# Mutating a minibinder against a DUF4276 family protein

The target is a DUF4276 family protein from Desulfobacteraceae.

Target sequence: MNLYFFVEGRRTERKVYRAWIQHVFPELKESDRIEDVKKNNFFIISGGGYPAYKDRIPSSITDIQTHGNIDYFFVCVDAEEDDPDEKFNEIENIITEQAQIPQHAVIVANCCIETWFLGNTAMMKKTPENVKLREFRQFYDVSVQDPENMGCPSDYVFKAHFHEDYLKEMFREKRLSYSKEHPGAVLDKSYFSALANRYKQTGHIRSFGKLCDIFHSLLLVYHAVEESA

Starting binder: MSPREKVEEANRRYEELAAQVKSPADIARVLADPENLKAFKDYIYLSADFDKAFEALKYLKKNLSREELEEIKARLLE

The two are predicted to dock like this:
Amino acid sequence: MNLYFFVEGRRTERKVYRAWIQHVFPELKESDRIEDVKKNNFFIISGGGYPAYKDRIPSSITDIQTHGNIDYFFVCVDAEEDDPDEKFNEIENIITEQAQIPQHAVIVANCCIETWFLGNTAMMKKTPENVKLREFRQFYDVSVQDPENMGCPSDYVFKAHFHEDYLKEMFREKRLSYSKEHPGAVLDKSYFSALANRYKQTGHIRSFGKLCDIFHSLLLVYHAVEESA
Amino acid sequence: MSPREKVEEANRRYEELAAQVKSPADIARVLADPENLKAFKDYIYLSADFDKAFEALKYLKKNLSREELEEIKARLLE
């Protein structure tokens, strides 16, 4: 099975998807170049952020058509301040306007990938010592309420900035650090498992849940027909 | 039914399904039943972590013919 991932960001998303794909599909190897994809490989390319990534999606489809041998194409983007359904339709239309469309999925993180990481209830202490974390939890307790329904306080212009700051304070309370360059514990198999469990037990972080559901479908296909072929 | 109750039911139905498999030869017959196939699908999607799902599918691949696997795959993706 060969997978192609188009991810919006150039650092965080590439590292996260690499780690998560390896956790779910331990027999797949990352290829640095599309032409090196042969058997049981995955390839990740960054779109370079909004809006530049929209012009690069057709190029990725052309590469898939030209080099062949890709079983599934993922486009992974953040909704940010946009309606997630409108963002989905925008990306889906770009893909479906192409000729000979590969089998694909559009994953829209609502509102961003850090929103997913907030779903790990193990990262919230019962009694936080950090004053900033106590203030964030009082505003919105991500360990109880769906992080995808969280907005931001009035002193934040963008939800994604608040979600990232919240995550950083949760990490700091655990004597860990998170940054876009060094995502840290979010790369761990146990962290991915905690997010999957949050989704299965509560229905929270549903945009992450879509990724989990597709990974389960591919796991079935991969093992059901991944033979001497 | 709540998400938690769905997970608990998926676990229970999988245990009932697994109890019907006395030997590897039983697998194709047991999964031919649509209710057992649904229970297996629900276990993989709702209850099993990815390691448990991986081991369950690896067991099927080891003990089923290619033709049997392709038939089960087609039914799971319906």

All structures and binding effects described here come from computation, not measurement.

## Trial 1: Pro3 to Tyr, Tyr45 to Trp, Lys61 to Phe

In binder helix 1, Pro3 touches the target's Gln201 and Thr202. Tyr45, in helix 3, lies against target His216, Ser217 and Leu220, hydrogen-bonding to Ser217. Lys61, in helix 4, forms a salt bridge with target Glu226.

The variant is predicted to be a compromised binder, leaving the starting design as the incumbent, the best so far. No reliable bound structure emerges, and the loss cannot be assigned to one mutation.

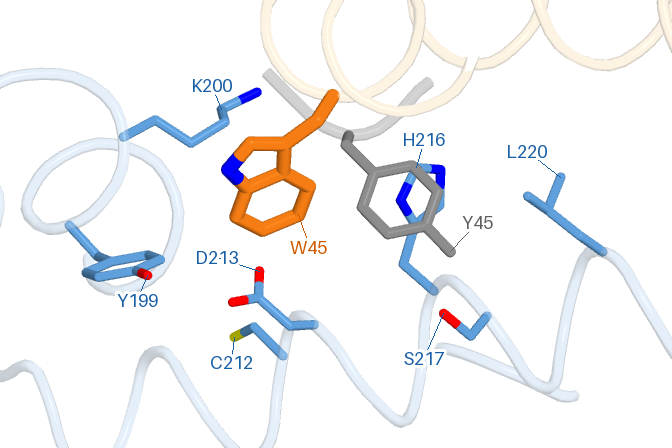
Tyr45 to Trp, with the old side chain gray, the new one orange, and target residues including His216, Ser217 and Leu220 blue. Only one of the repeated predictions is pictured each time, with dashes for its possible hydrogen bonds; the description keeps to bonds found in a majority of the models.

## Trial 2: Phe50 to Ile

Phe50, in helix 4, nestles among the target's Val24, Phe192, Cys212, Phe215, His216 and Leu219.

Applied to the incumbent, Ile is predicted to disfavor binding. The model cannot place this binder with confidence. A shorter, branched side chain probably fails to fill this largely hydrophobic pocket.

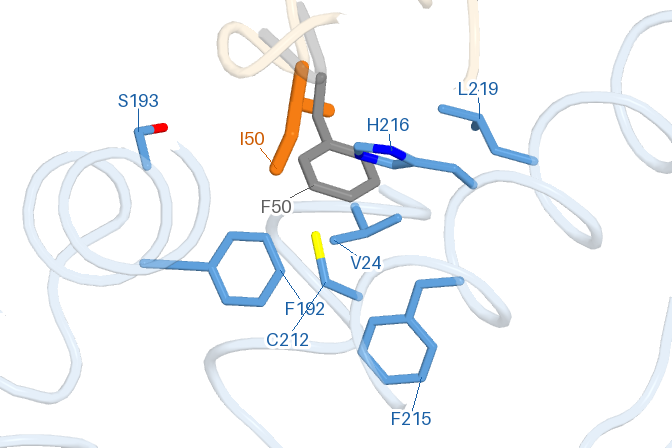
Phe50 to Ile beside target Val24, Phe192, Phe215 and His216.

## Trial 3: Glu70 to Arg

Glu70, in helix 5, makes no lasting contact with the target.

Per the model, the mutation probably leaves recognition intact, and the incumbent stays. Arg finds no steady partner either, which may explain why reversing the charge matters little.

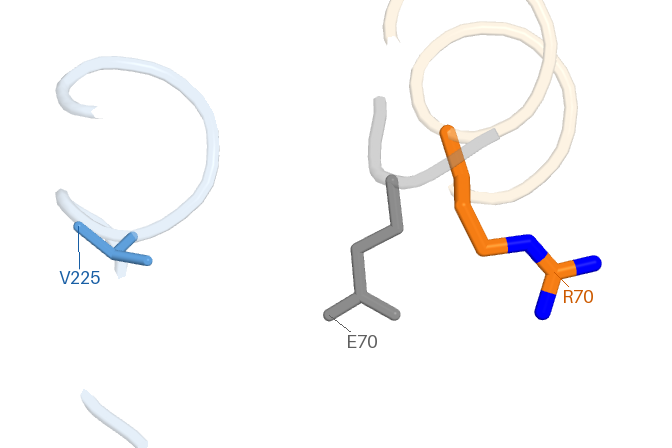
Glu70 to Arg near target Val225.

## Trial 4: Phe54 to Ser

Phe54, in helix 4, rests against the target's His223.

Under this mutation, predicted affinity goes up sharply, and the variant becomes the incumbent. Ser keeps the contact and adds a hydrogen bond to His223. Binder Lys58 now reaches that histidine too, while Tyr45 loses its bond to target Ser217. A small polar residue probably gives the imidazole both room and a partner.

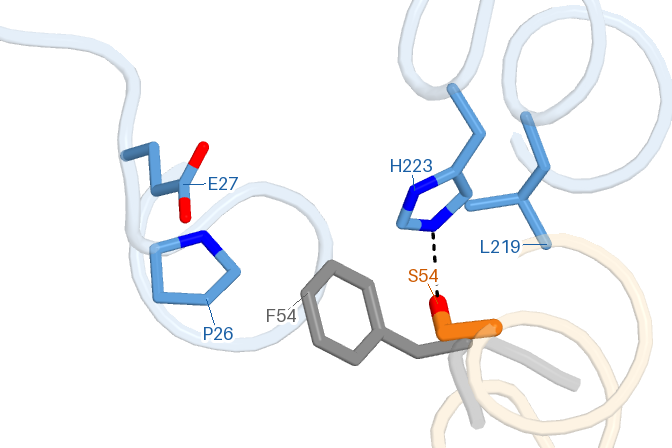
Phe54 to Ser beside target Leu219 and His223.

## Trial 5: Val7 to Ala, Glu70 to Arg, Lys73 to Tyr

Val7, in helix 1, touches target Lys200. In helix 5, Glu70 has no steady partner and Lys73 only grazes target Leu220 and Ala224.

In this model, the mutations appear to leave the binder better at binding, and all three join the incumbent. Tyr73 lies against target Leu220, His223 and Ala224 and hydrogen-bonds to the His223 backbone. Arg70 brushes target Val225 through Glu227. Ala7 still touches Lys200, which gains backbone hydrogen bonds from binder Arg4 and Ser47. Tyr73 is a plausible contributor, but this trial does not isolate it.

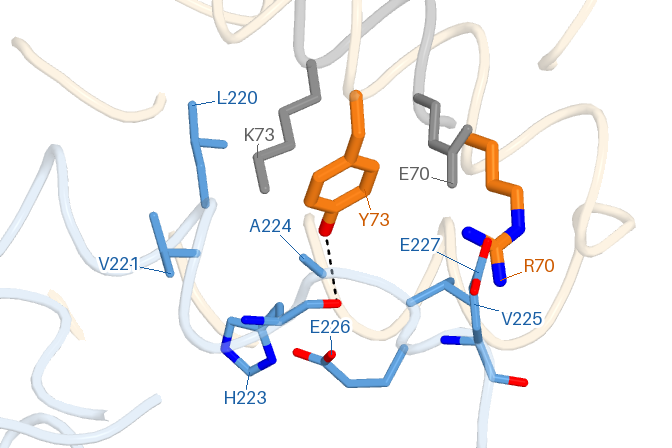
Lys73 to Tyr and Glu70 to Arg beside target Leu220 and His223 through Glu227.

## Trial 6: Ser54 to Ala, Arg66 to Asn, Leu69 to Gln

Ser54 hydrogen-bonds to target His223, while Arg66 and Leu69, in helix 5, touch target Val225.

This variant behaves as a weaker binder in the prediction and is dropped. Asn66 and Gln69 still meet Val225, but Ala54 hardly reaches His223, and the Arg4 and Ser47 bonds to Lys200 disappear. The missing hydroxyl may matter, though the mutations are confounded.

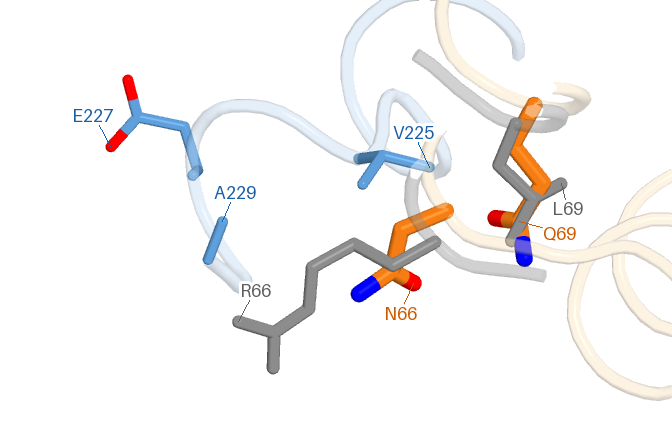
Arg66 to Asn and Leu69 to Gln near target Val225 and Glu227.

## Trial 7: Ala7 to Glu, Ile44 to Leu, Lys61 to Met

Ala7 touches target Lys200, the backbone of Ile44 in helix 3 bonds to target His216, and Lys61 skims target His223 and Ala224.

Applied to the incumbent, the set strongly disfavors modelled binding. Leu44 keeps the backbone bond, and Met61 meets His223 and target Glu226. Glu7 leaves Lys200 and only grazes target Gln201, while Arg4 and Ser47 lose their Lys200 bonds. Glu may fit poorly here, but the blame cannot be divided.

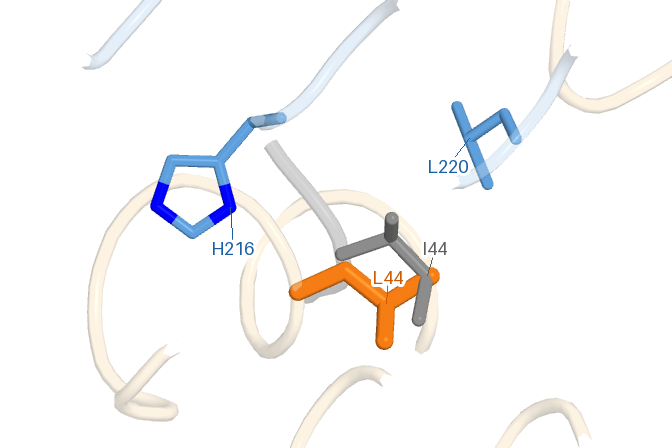
Ile44 to Leu beside target His216 and Leu220.

## Trial 8: Asp51 to Ala, Ser54 to Leu, Lys58 to Tyr

Along helix 4, Asp51 forms a salt bridge with target Lys189, Ser54 bonds to target His223, and Lys58 leans on that histidine.

Per the model, the combination probably impairs recognition severely, and it is discarded. The binder shifts: Ala51 brushes target Ser193, Leu54 meets target Leu219, and Tyr58 reaches target Pro26, Leu219, His223 and the Val24 backbone. These contacts apparently cannot replace the lost salt bridge and Ser54 hydrogen bond.

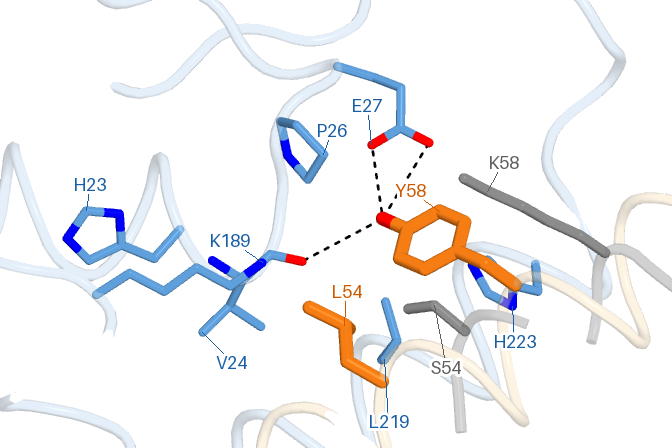
Lys58 to Tyr and Ser54 to Leu near target Val24, Pro26, Leu219 and His223.

## Trial 9: Tyr73 to Ser

Tyr73 covers the target's Leu220, His223 and Ala224 and bonds to the His223 backbone.

With Ser here, computed affinity goes down, so Tyr stays. Ser only grazes Ala224, and the Arg4 and Ser47 bonds to target Lys200 vanish. Ser has a hydroxyl but is probably too short to deliver it.

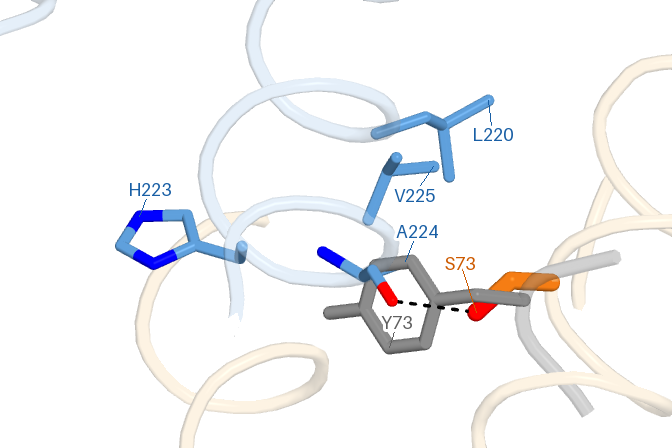
Tyr73 to Ser beside target Leu220, His223 and Ala224.

## Trial 10: Leu46 to Glu, Ala48 to Ser, Leu77 to Val

Leu46, in helix 3, and Ala48, in the following loop, lightly touch target Lys200; Ala48 also skims target His216. Leu77, in helix 5, rests on target Leu220.

In this model, the trio appears to leave the binder worse at binding, and the incumbent stands. Glu46 forms a salt bridge with Lys200 and Ser48 presses against it, but Ser47 loses its bond there. Val77 scarcely reaches Leu220, and Tyr73 loses that contact. Together, these losses may outweigh the new salt bridge.

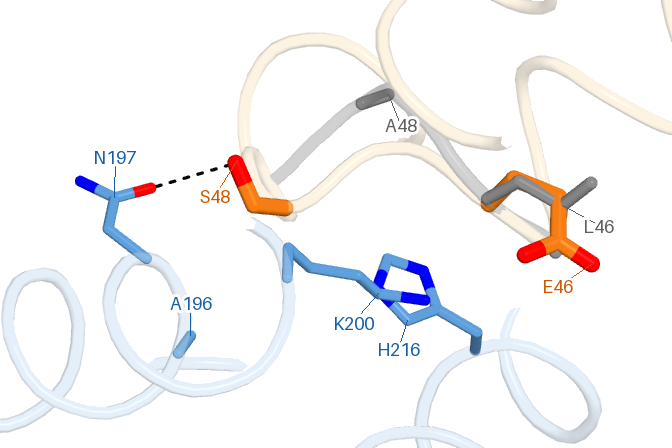
Ala48 to Ser and Leu46 to Glu near target Lys200 and His216, with the old binder laid onto the new pose.

## Trial 11: Tyr73 to Phe

This mutation removes only the hydroxyl of Tyr73, the residue that bonds to the target's His223 backbone and touches Leu220 and Ala224.

The Phe variant is predicted to be a badly compromised binder and is rejected. Its ring meets target His223, Ala224 and Glu227, but the hydrogen bond and the Leu220 contact are gone. Alongside the Ser result, this suggests the site needs both reach and a hydroxyl. The contacts do not explain why Phe fares worse than Ser.

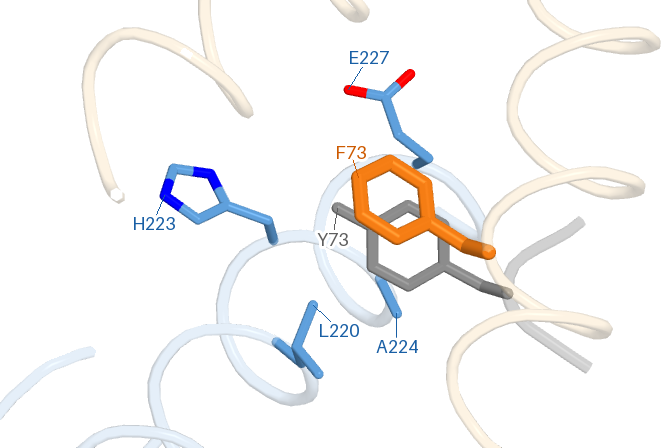
Tyr73 to Phe beside target Leu220, His223, Ala224 and Glu227.

## Trial 12: Leu57 to Tyr

Leu57, in helix 4, sits against the target's Leu219, Leu220 and His223.

Applied to the incumbent, Tyr disfavors predicted binding. It touches the same residues, but binder Tyr45 loses target Leu220, and Arg4 and Ala7 lose their links to target Lys200. The larger ring may nudge the binder out of position.

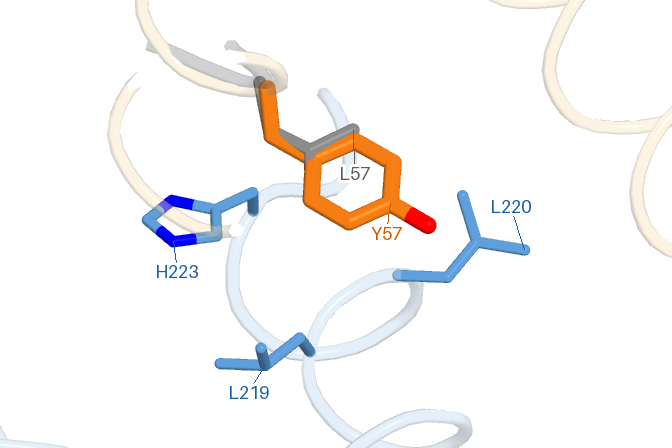
Leu57 to Tyr against target Leu219, Leu220 and His223.

## Trial 13: Leu46 to Phe

Leu46 makes only glancing contact with target Lys200.

Per the model, Phe probably enhances recognition, and it enters the incumbent. Its contact with Lys200 is just as faint, although binder Pro3 gains a contact with target Tyr199. The local contacts do not explain the gain, which may be indirect.

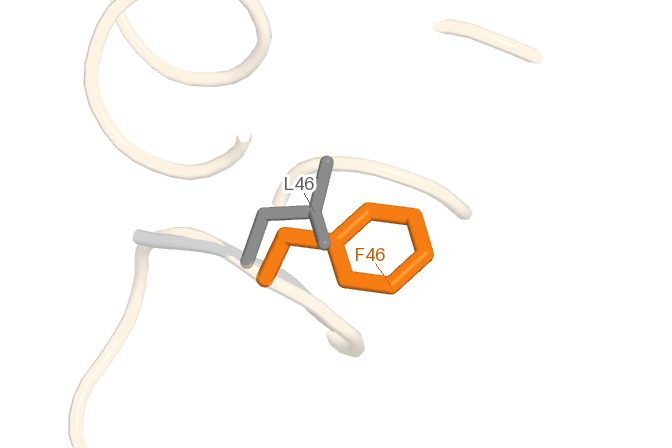
Leu46 to Phe, with no target residue close enough to be drawn.

## Trial 14: Lys61 to Gln

In the current incumbent, Lys61 hydrogen-bonds to the target's His223 backbone.

With Gln, predicted affinity holds steady, and Lys is retained. Gln makes the same bond and also rests against His223, suggesting that a neutral donor serves as well as a charged one.

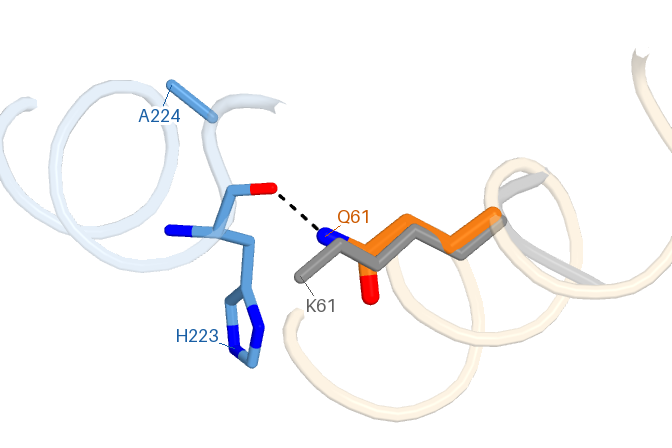
Lys61 to Gln beside target His223 and Ala224.

## Trial 15: Leu57 to His

Leu57 still contacts the target's Leu219, Leu220 and His223.

In this model, His appears to leave the binder far worse at binding, so Leu stays. The neighbors are unchanged, but binder Ser54 loses its bond to His223, even as Lys61 gains a salt bridge with target Glu227. Like Tyr, His puts a rigid, polar ring against leucines that probably prefer an aliphatic partner.

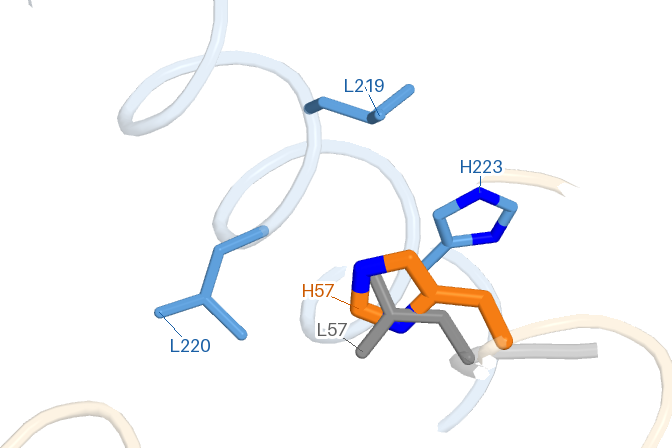
Leu57 to His against target Leu219, Leu220 and His223.

## Trial 16: Lys58 to Glu

Lys58 leans against target His223.

The Glu variant is predicted to bind about as well as the incumbent, which remains in place. Glu keeps the contact and adds a hydrogen bond to His223. Charge seems unimportant here, and the extra bond may merely replace one to water.

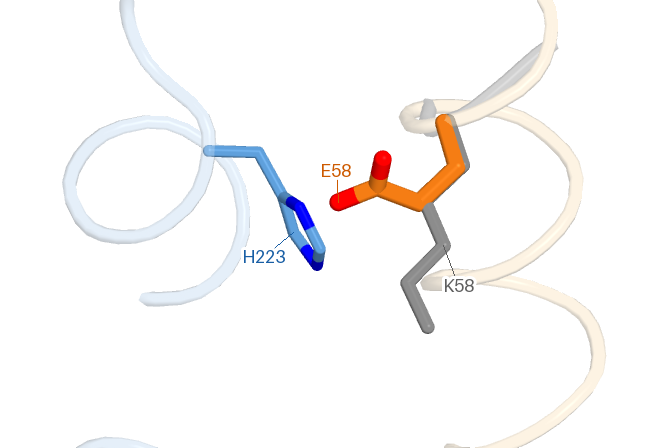
Lys58 to Glu beside target His223.

## Trial 17: Ala48 to Asp

Loop residue Ala48 skims the target's Lys200 and His216.

Applied to the incumbent, Asp is expected to disfavor binding and is not kept. It presses against Lys200 without forming a salt bridge, and the backbone bond of binder Ser47 switches from Lys200 to His216. Ser48 accompanied the same switch in trial 10, suggesting that larger, polar side chains disturb this loop.

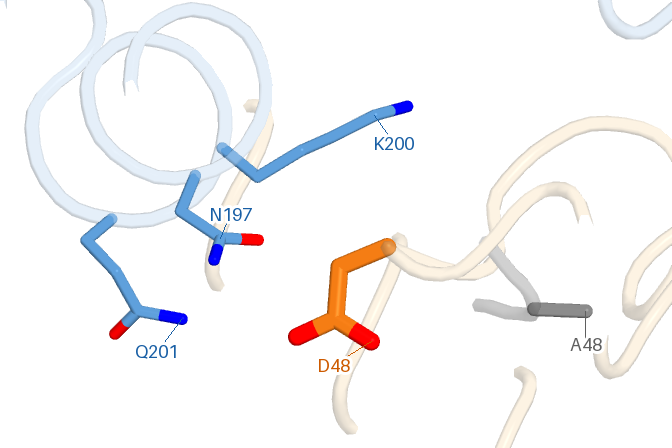
Ala48 to Asp near target Asn197, Lys200 and Gln201, with the old binder laid onto the new pose.

## Trial 18: Leu57 to Tyr

Leu57, against target Leu219, Leu220 and His223, is now replaced in a binder carrying Phe46.

Per the model, Tyr probably impairs recognition here too, and the incumbent stands. The local contacts persist, but binder Pro3 loses target Tyr199 and Lys200, and Arg4 loses its Lys200 bond. Again, the ring seems to disturb how the whole binder sits.

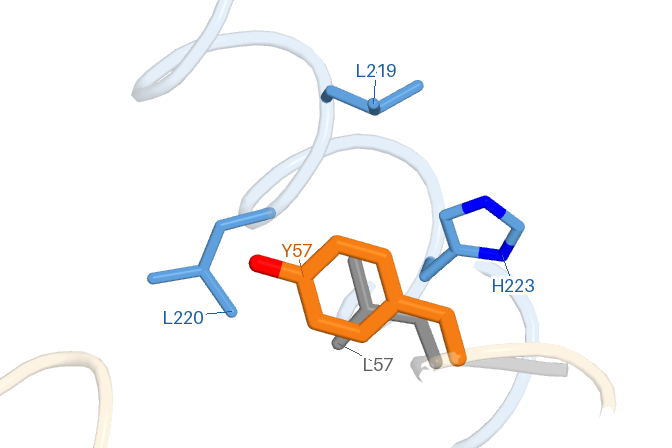
Leu57 to Tyr beside target Leu219, Leu220 and His223.

## The final design

The best design, from trial 13, carries Val7 to Ala, Leu46 to Phe, Phe54 to Ser, Glu70 to Arg and Lys73 to Tyr. It is predicted to bind far better than the starting design, with a confidently modelled interface.

Final binder: MSPREKAEEANRRYEELAAQVKSPADIARVLADPENLKAFKDYIYFSADFDKASEALKYLKKNLSREELREIYARLLE

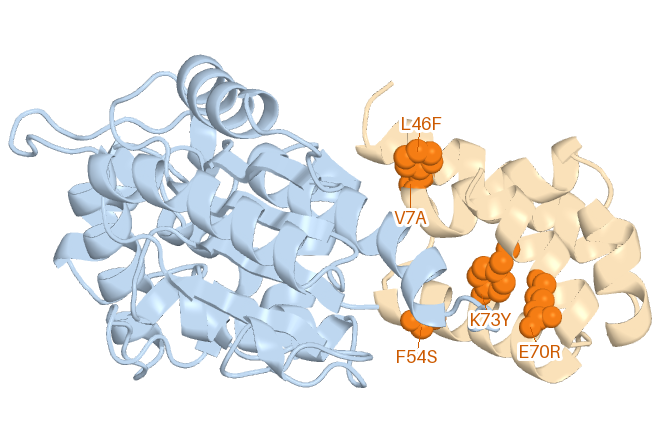
The final complex, with the target pale blue, the binder pale orange, and side chains that differ from the start as orange spheres.

## What this target wants from a binder

The predictions favor hydrophobic packing along the target helix running from Cys212 to His223. Binder position 50 suits Phe, which fills the pocket by target Phe192 and Phe215, and position 57 suits Leu against target Leu219 and Leu220. Binder Tyr45, Leu76 and Leu77 also cover Leu220.

Around target His223, they favor well-placed hydrogen bonds: a small Ser at binder position 54 for the side chain, and a long Tyr at 73 for the backbone. Position 58 accepts Lys or Glu, and 61 accepts Lys or Gln.

Near target Lys200, the favored design has Ala48, backbone bonds from Arg4 and Ser47, and Phe46, whose benefit is unexplained. It also keeps the salt bridge from binder Asp51 to target Lys189, though that was never tested alone.

The predictions argue against Ile at binder position 50, Phe at 54, Tyr or His at 57, Ser or Phe at 73, and Asp at 48.